# Walking a nanobody across a Bola-like protein, one change at a time

The target is a Bola-like protein from Fungi incertae sedis.

Target sequence: MHKFSLSFISRVRVAFLHNIKKMTEIGPIHLNIQKKLTDSLNPTTLEIINESHLHANHQAMKNVKSKETHFSVSIVSEQFEGKTILQRHRLIYQLLDDELKAGVHALSIKAKTPKEVEQ

Starting nanobody sequence: QVQLVETGGGLVQPGGSLKLSCAASGSTVSSYIVGWYRQAPGKQRELVATMHPGGATLSEDSVKGRFTISRDNAKNTVYLQMNSLKPEDTAVYYCNAFDIYDTGLDYWGQGTQVTVSS

A model of the two together, with the target as the first chain:
């Protein structure tokens, strides 16, 4: 992919070490969300937090065995430039349709441009 | 063609609760992404909470844990349970239905005012 510049290689090494420490906590749905958002939106910032443990005792989660039901996602991308909030959410729904069908119960989302976060 | 009518808005004290309803007519919206956006005076319209046909939700971080979206497909109706209301939740709340799989068209209600004030 177009993302493999020389400075990207240095950042991939740092991210690799960080991801080794987190791989014991990261499941396949988290990884798919990360890949799809990265590949499609080329974000300057992407934070994905699995919050499923905070909802394990909720009545709606009774008998749910998946550990990947609730996520908080913060994404900053230039590709949101010129898009309304509705258009950004349509795009996220389209990108993550498989994961939403596979067992994600809830996403908490913040989708902004770099200009919006510089304010 | 889909028509959406919101009800349930009003004036409430901080910490209070309201339940908004959005009745859809014209066509069923069971295969649509449905939900709620809001707009405060002088601000852009923002996400509150929407729901995928399969039941998964997408919400804005500021309402997480306080607002719950639900739908009743038999009644062709979408709900927003709003708890622990804050003055910053004051806005016009709009229902939206988006036909993500077929036409790509979306429909909006007229809005219902929610005012959170002491």
């Amino acid at each position: 992919m177009h993302k493999f510049s020389l400075s990207f290689i240095s950042r991939v090494r740092v991210a690799f070490l960080h991801n080794i420490k987190k791989m014991t906590e990261i499941g396949p749905i988290h990884l798919n969300i990360q890949k799809k958002l990265t590949d499609s939106l080329n974000p300057t910032t992407l934070e994905i937090i699995n919050e499923s443990h905070l909802h394990a005792n909720h009545q709606a989660m009774k008998n749910v065995k998946s550990k990947e039901t609730h996520f908080s996602v913060s994404i900053v991308s230039e590709q949101f430039e010129g898009k309304t909030i509705l258009q950004r959410h349509r795009l996220i729904y389209q990108l993550l349709d498989d994961e939403l069908k596979a067992g994600v119960h809830a996403l908490s989302i913040k989708a902004k441009t770099p200009k919006e976060v510089e304010q | 063609q889909v028509q959406l009518v919101e009800t349930g808005g009003g004036l409430v004290q901080p910490g209070g609760s309201l339940k908004l309803s959005c009745a859809a007519s014209g066509s069923t919206v069971s295969s649509y992404i449905v939900g709620w956006y809001r707009q405060a005076p002088g601000k852009q319209r923002e996400l509150v909470a929407t729901m995928h046909p399969g039941g998964a939700t997408l919400s804005e971080d500021s309402v997480k844990g306080r607002f719950t979206i639900s739908r009743d497909n038999a009644k062709n109706t979408v709900y927003l349970q709003m708890n622990s209301l804050k003055p910053e939740d004051t806005a016009v709340y709009y229902c939206n239905a988006f036909d993500i799989y077929d036409t790509g068209l979306d429909y909006w209600g007229q809005g219902t005012q929610v005012t959170v004030s002491s």

Every structure and every outcome below was computed; none was measured in an assay.

## Round 1: L58M and D106N

Residues are numbered straight along each chain as shown, not by an antibody scheme. Two binder residues changed together. L58, in CDR2, lay against the target's H89, Y93, L107 and I109, and its backbone hydrogen-bonded to Y93. D106, in CDR3, formed a salt bridge with the target's R90.

Predicted affinity decreased, so the starting design remained the template. The model gave no trustworthy placement for the variant, so its new contacts are unknown. One plausible cause is the loss of charge at 106: asparagine is close to aspartate in size but neutral, and cannot form a salt bridge with R90. With two changes made at once, though, the round could not say which one mattered.

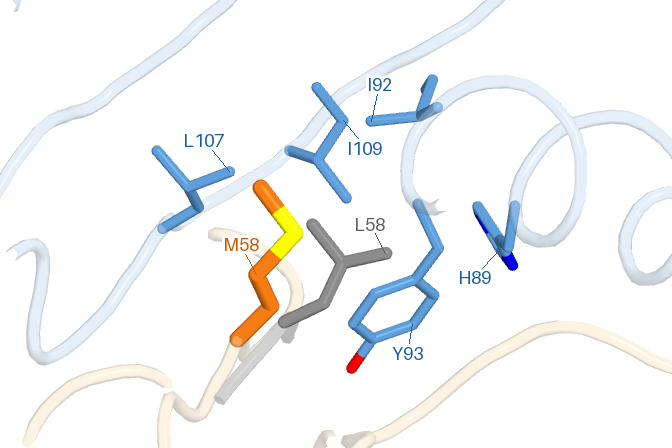
Close-up of L58M laid onto the template's pose, with the old side chain gray, the new one orange, and target residues H89, I92, Y93, L107 and I109 blue. Only one of the repeated predictions is pictured each time, with dashes for its possible hydrogen bonds; some don't hold up in repeat predictions, and the text doesn't count them.

## Round 2: L58F

This round changed position 58 alone, replacing leucine with the larger, aromatic phenylalanine. The leucine's neighbors were the same four target residues as before.

Predicted affinity was essentially unchanged, and the template stayed as it was. F58 still sat against H89 and I109 and now reached S108, while its backbone kept the hydrogen bond to Y93. Nearby, the binder's S59 lost its backbone pairing with L107, and D61 lost its hydrogen bond to S108, though K64 gained one there. Phenylalanine is greasy enough for this patch, but its bulk may have cost about as much in the surroundings as it brought.

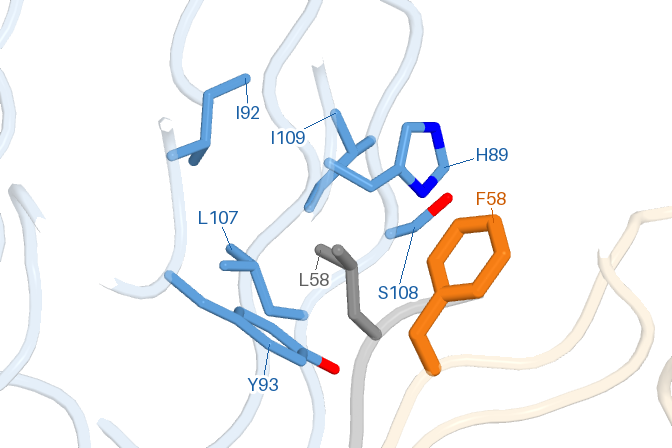
Close-up of L58F with target residues H89, I92, Y93, L107, S108 and I109.

## Round 3: I33W and I100L

I33, in CDR1, rested on the target's Y93. I100, in CDR3, rested on the target's Q94. The first became a much larger aromatic residue, the second a close relative of the same size.

Predicted affinity again held level, and neither change was carried forward. W33 kept Y93 and added the target's L100, while the binder's new L100 stayed on Q94. Y37 gained a hydrogen bond to Y93, but T50 lost its backbone hydrogen bond to that same residue, and H52 lost its contact with it. The likely reading is that gains and losses around Y93 roughly cancelled.

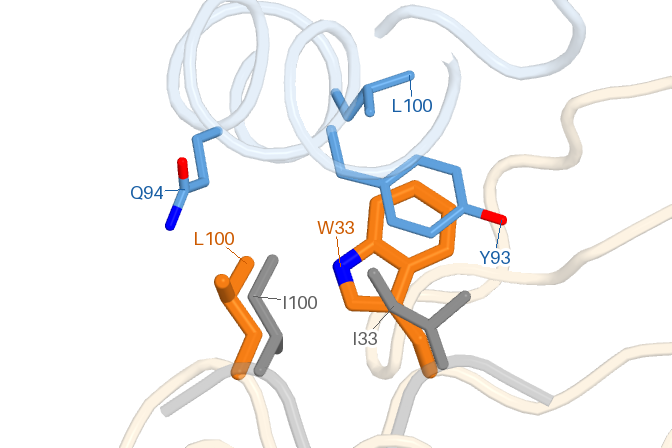
Close-up of I33W and I100L with target residues Y93, Q94 and L100.

## Round 4: F98Q and D106Y

Both positions are in CDR3, and both met the target's R90: F98 through its aromatic ring, D106 through its salt bridge. Glutamine is polar and not aromatic; tyrosine is bulky and carries no negative charge.

Predicted affinity decreased sharply, and the template was kept. No reliable pose came out, so there are no new contacts to read. Together the changes removed both an aromatic ring and a negative charge from beside R90, which may explain the drop, but the round does not divide the blame.

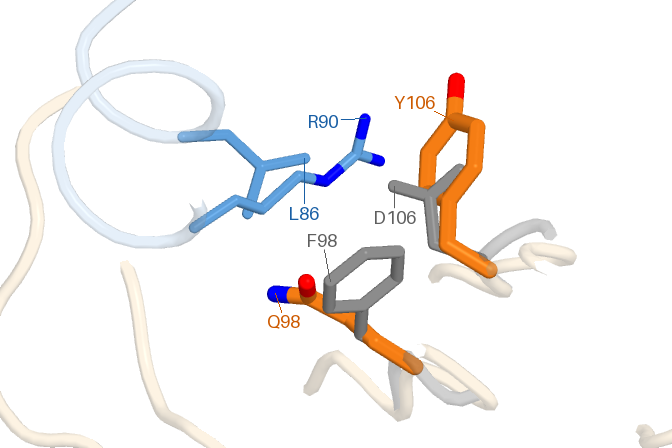
Close-up of F98Q and D106Y laid onto the template's pose, with target residues L86 and R90.

## Round 5: L58M

Here the methionine from Round 1 was tried without its partner. L58 still touched H89, Y93, L107 and I109 on the target.

Predicted affinity increased, and M58 entered the template. The new side chain kept all four neighbors and added I92, although the backbone hydrogen bond to Y93 was no longer seen. Methionine is long, flexible and nonpolar, which probably lets it fit this greasy surface well. The result also sheds light on Round 1: since L58M was favorable alone, D106N was the likely source of that decrease.

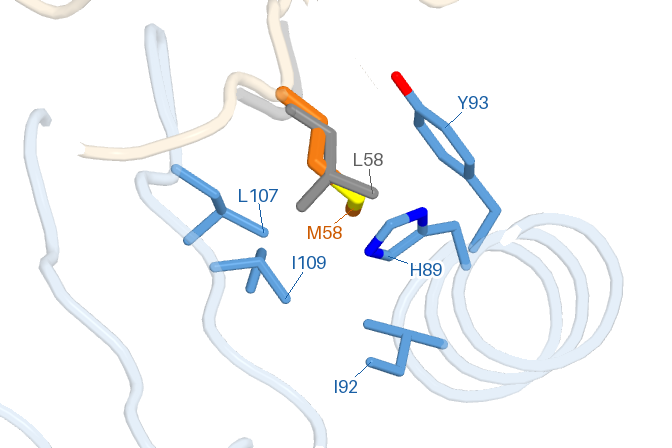
Close-up of L58M with target residues H89, I92, Y93, L107 and I109.

## Round 6: D106S

In the template, D106 still held its salt bridge with the target's R90. Serine is smaller and uncharged.

Predicted affinity decreased, and aspartate stayed. S106 did form a hydrogen bond to R90, but a neutral partner probably holds a positively charged arginine less firmly than a negative one does. That agrees with the reading of D106N.

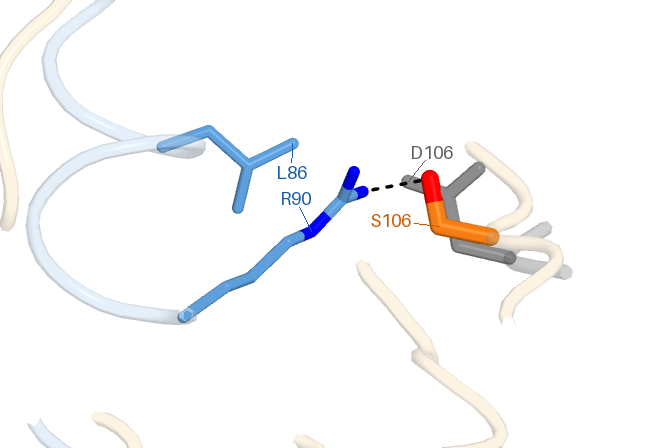
Close-up of D106S with target residues L86 and R90.

## Round 7: T57I and T103D

T57, in CDR2, paired backbone to backbone with the target's H105 and L107. T103, in CDR3, had no steady contact with the target. One change offered a greasier side chain, the other a negative charge.

Predicted affinity increased, and both changes joined the template. I57 kept the same backbone pairing, and D103 now lay against R90. D106 let go of R90 in turn, while F98 and N96 both gained contact with L86. A new negative charge near R90 is a reasonable explanation, but the two changes were never tested apart, so the credit is shared.

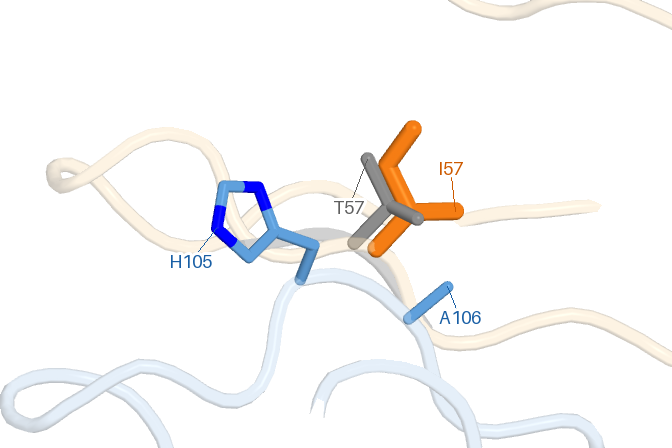
Close-up of T57I with target residues H105 and A106.

## Round 8: S59Y and I100A

S59, in CDR2, was paired through its backbone with the target's L107 and I109. I100 touched Y93, Q94 and D97, and its backbone hydrogen-bonded to Q94.

Predicted affinity fell by a large margin, and the template stood. Y59 lost the backbone pairing and was left with only a light touch on S108; A100 kept just a slight contact with Q94. Y37 also lost its contacts with I85 and H89, though D61 gained a salt bridge with K110. A bulky residue at 59 and a shortened one at 100 could each have loosened the fit.

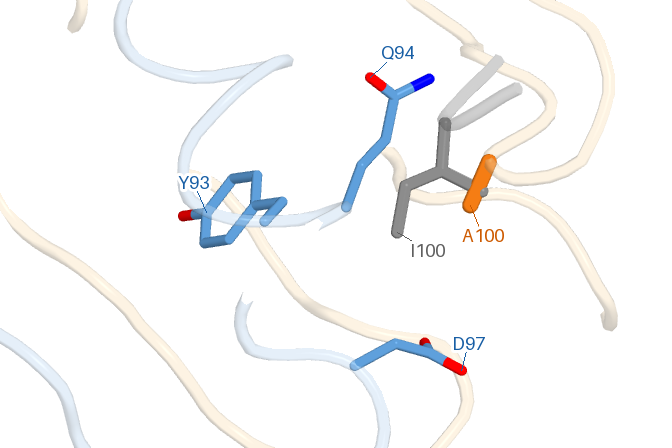
Close-up of I100A with target residues Y93, Q94 and D97.

## Round 9: M58K and I100Q

M58 now lay against H89, I92, Y93 and I109, and I100 still sat on Y93, Q94 and D97. Both nonpolar side chains were exchanged for polar ones, and the lysine also brought a positive charge.

This, too, gave a large decrease in predicted affinity, and nothing was carried forward. The variant could not be placed with confidence. Putting a charge on the greasy patch beneath position 58 is a likely problem, but I100Q may have contributed.

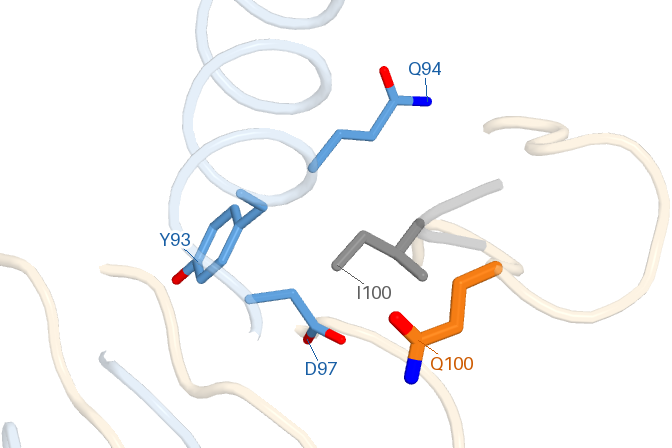
Close-up of I100Q laid onto the template's pose, with target residues Y93, Q94 and D97.

## Round 10: S59R and D103L

S59 held its backbone pairing with L107 and I109, and D103 lay against R90. The changes placed a long, positively charged side chain at 59 and removed the negative charge at 103.

Predicted affinity decreased, and the template did not move. R59 preserved the pairing and even added a hydrogen bond to S108, so the contacts at 59 do not account for the decrease. L103 left R90 for a faint contact with Q94, and D106 took up the salt bridge with R90 again. Losing one of two negative charges near R90 may have hurt, but the pair was not separated.

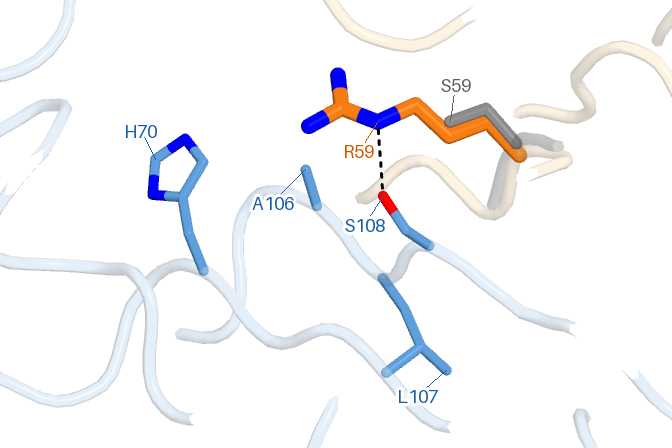
Close-up of S59R with target residues H70, A106, L107 and S108.

## Round 11: I33V and G54S

I33 rested on the target's Y93. G54, in CDR2, had no steady contact. Valine is slightly smaller than isoleucine; serine gives glycine's position a small polar side chain.

Predicted affinity increased, and both changes were kept. V33 stayed on Y93, and the side chain of S54 formed a hydrogen bond to the backbone of the target's L100. That added bond is the clearest visible gain, though the round cannot rule out a share for I33V.

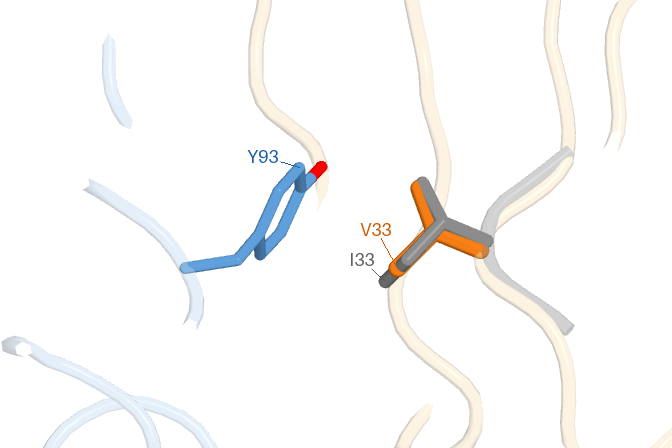
Close-up of I33V with target residue Y93.

## Round 12: N96M and Y101H

Both residues belong to CDR3. N96 touched the target's L86, while Y101 lay on Q94 and hydrogen-bonded to D97.

Predicted affinity showed no real change, and the template was retained. M96 still met L86, but H101 kept only a weak contact with D97. Around them, D106 regained its salt bridge with R90, while I100 lost Y93. The rearranged contacts offer no single explanation; gains may simply have balanced losses.

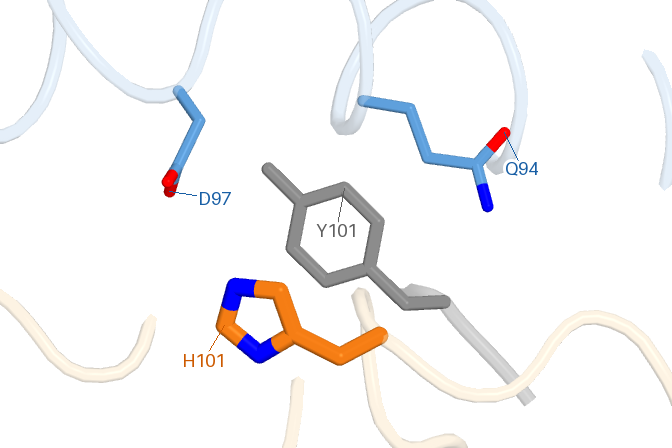
Close-up of Y101H with target residues Q94 and D97.

## Round 13: H52F and S59V

H52, in CDR2, touched Y93, L100 and K101 on the target and hydrogen-bonded to D97. S59 kept its backbone pairing with L107 and I109.

Predicted affinity dropped steeply, leaving the template unchanged. There was no dependable pose to inspect. Phenylalanine cannot make the side-chain hydrogen bond that histidine made to D97, which is one likely cost; the effect of S59V remains unknown.

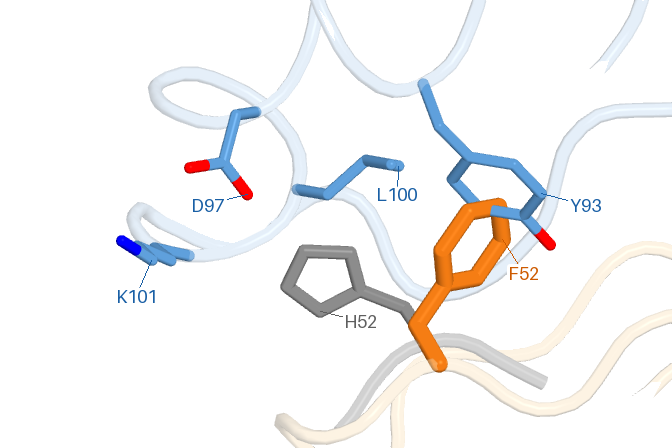
Close-up of H52F laid onto the template's pose, with target residues Y93, D97, L100 and K101.

## Round 14: F98I and D106Y

By this point F98 touched L86, R90 and Y93, and D106 rested on L86 instead of bridging to R90. Isoleucine is nonpolar but lacks an aromatic ring.

The result was another large decrease in predicted affinity, and the template held. Again the model settled on no believable placement. Tyrosine's bulk at 106 is a plausible cause, as is the loss of the ring at 98.

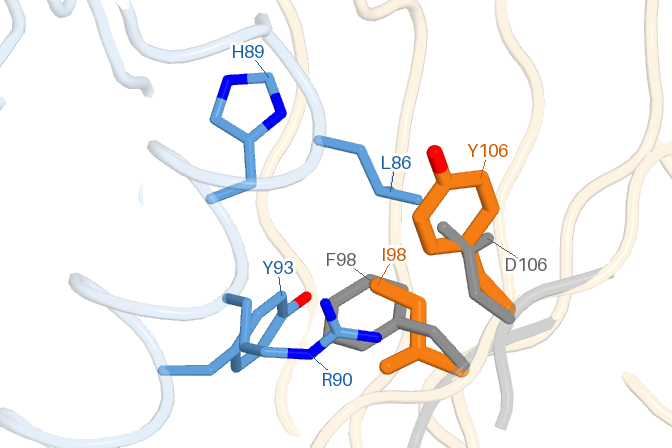
Close-up of F98I and D106Y laid onto the template's pose, with target residues L86, H89, R90 and Y93.

## Round 15: V33I and D106Y

V33 lay on Y93, and D106 on L86. The first change restored the isoleucine of the starting design; the second brought tyrosine back to 106.

Predicted affinity decreased greatly, and neither change was adopted. The pose was once more too uncertain to interpret. Since isoleucine had served at 33 in earlier templates, the bulky tyrosine is the likelier culprit, though it was not tested alone.

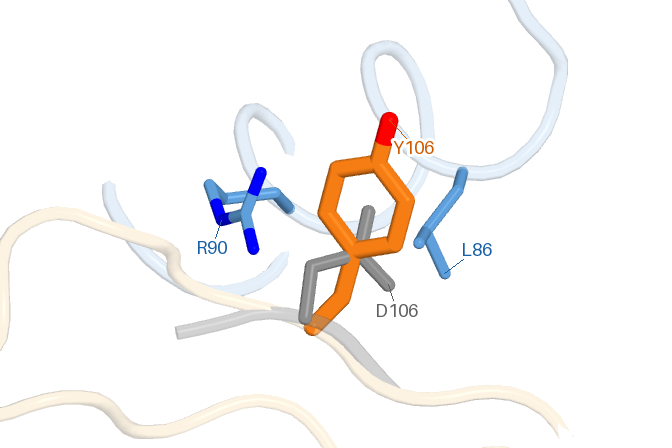
Close-up of D106Y laid onto the template's pose, with target residues L86 and R90.

## Round 16: D106S

This change had been tried in Round 6, when D106 bridged to R90. In the present template D106 touched only L86, and D103 was the acidic residue at R90.

Predicted affinity stayed about the same, so the template was not replaced. S106 made only a marginal contact with L86, and the backbone of I100 gained a hydrogen bond to R90. With D103 in place, the charge at 106 was probably less needed.

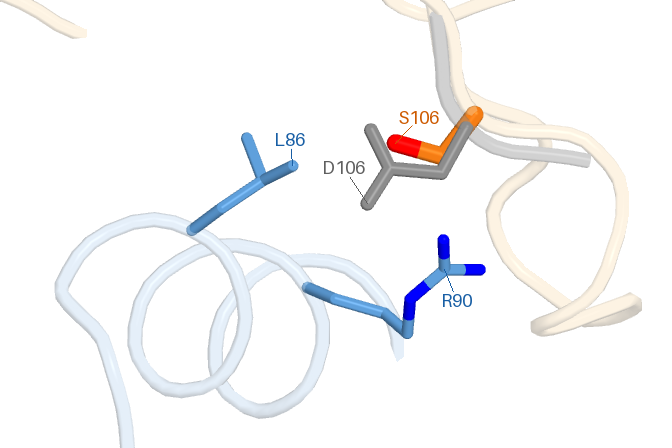
Close-up of D106S with target residues L86 and R90.

## The final design

The best design overall was the template set in Round 11. It carries I33V, G54S, T57I, L58M and T103D, and its predicted affinity is far higher than that of the starting nanobody.

Final nanobody sequence: QVQLVETGGGLVQPGGSLKLSCAASGSTVSSYVVGWYRQAPGKQRELVATMHPSGAIMSEDSVKGRFTISRDNAKNTVYLQMNSLKPEDTAVYYCNAFDIYDDGLDYWGQGTQVTVSS

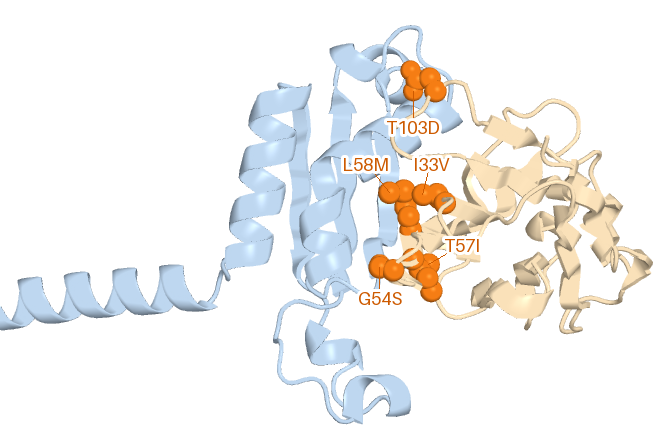
The whole final complex, with the target in pale blue, the binder in pale orange, and the side chains that differ from the start as orange spheres.

## What this target wants from a binder

The predictions favor a flexible, nonpolar side chain at 58, against the target's H89, I92, Y93 and I109. Methionine did best, phenylalanine merely matched leucine, and lysine appeared only in a round that failed badly. At 57, isoleucine accompanied a gain, with its share unproven.

Near R90, they favor negative charge. Aspartate at 103 arrived with an improvement, and replacing it with leucine coincided with a decrease. The need at 106 depends on 103: neutral residues there were unfavorable before D103 was present, while serine was tolerated afterward. Tyrosine at 106 is best avoided, since all three rounds containing it went sharply down, though always with a partner change.

Elsewhere, the safest course is to keep F98, I100, H52 and S59. Most replacements there came in losing rounds, with leucine at 100 the tolerated exception, but each was paired with another change. Position 33 accepts nonpolar residues of several sizes over Y93, and serine at 54 offers a useful hydrogen bond to the backbone of the target's L100. Y37, L47 and W108 also line the modelled interface around L86 and H89, but no round tested them, so their importance remains an open question.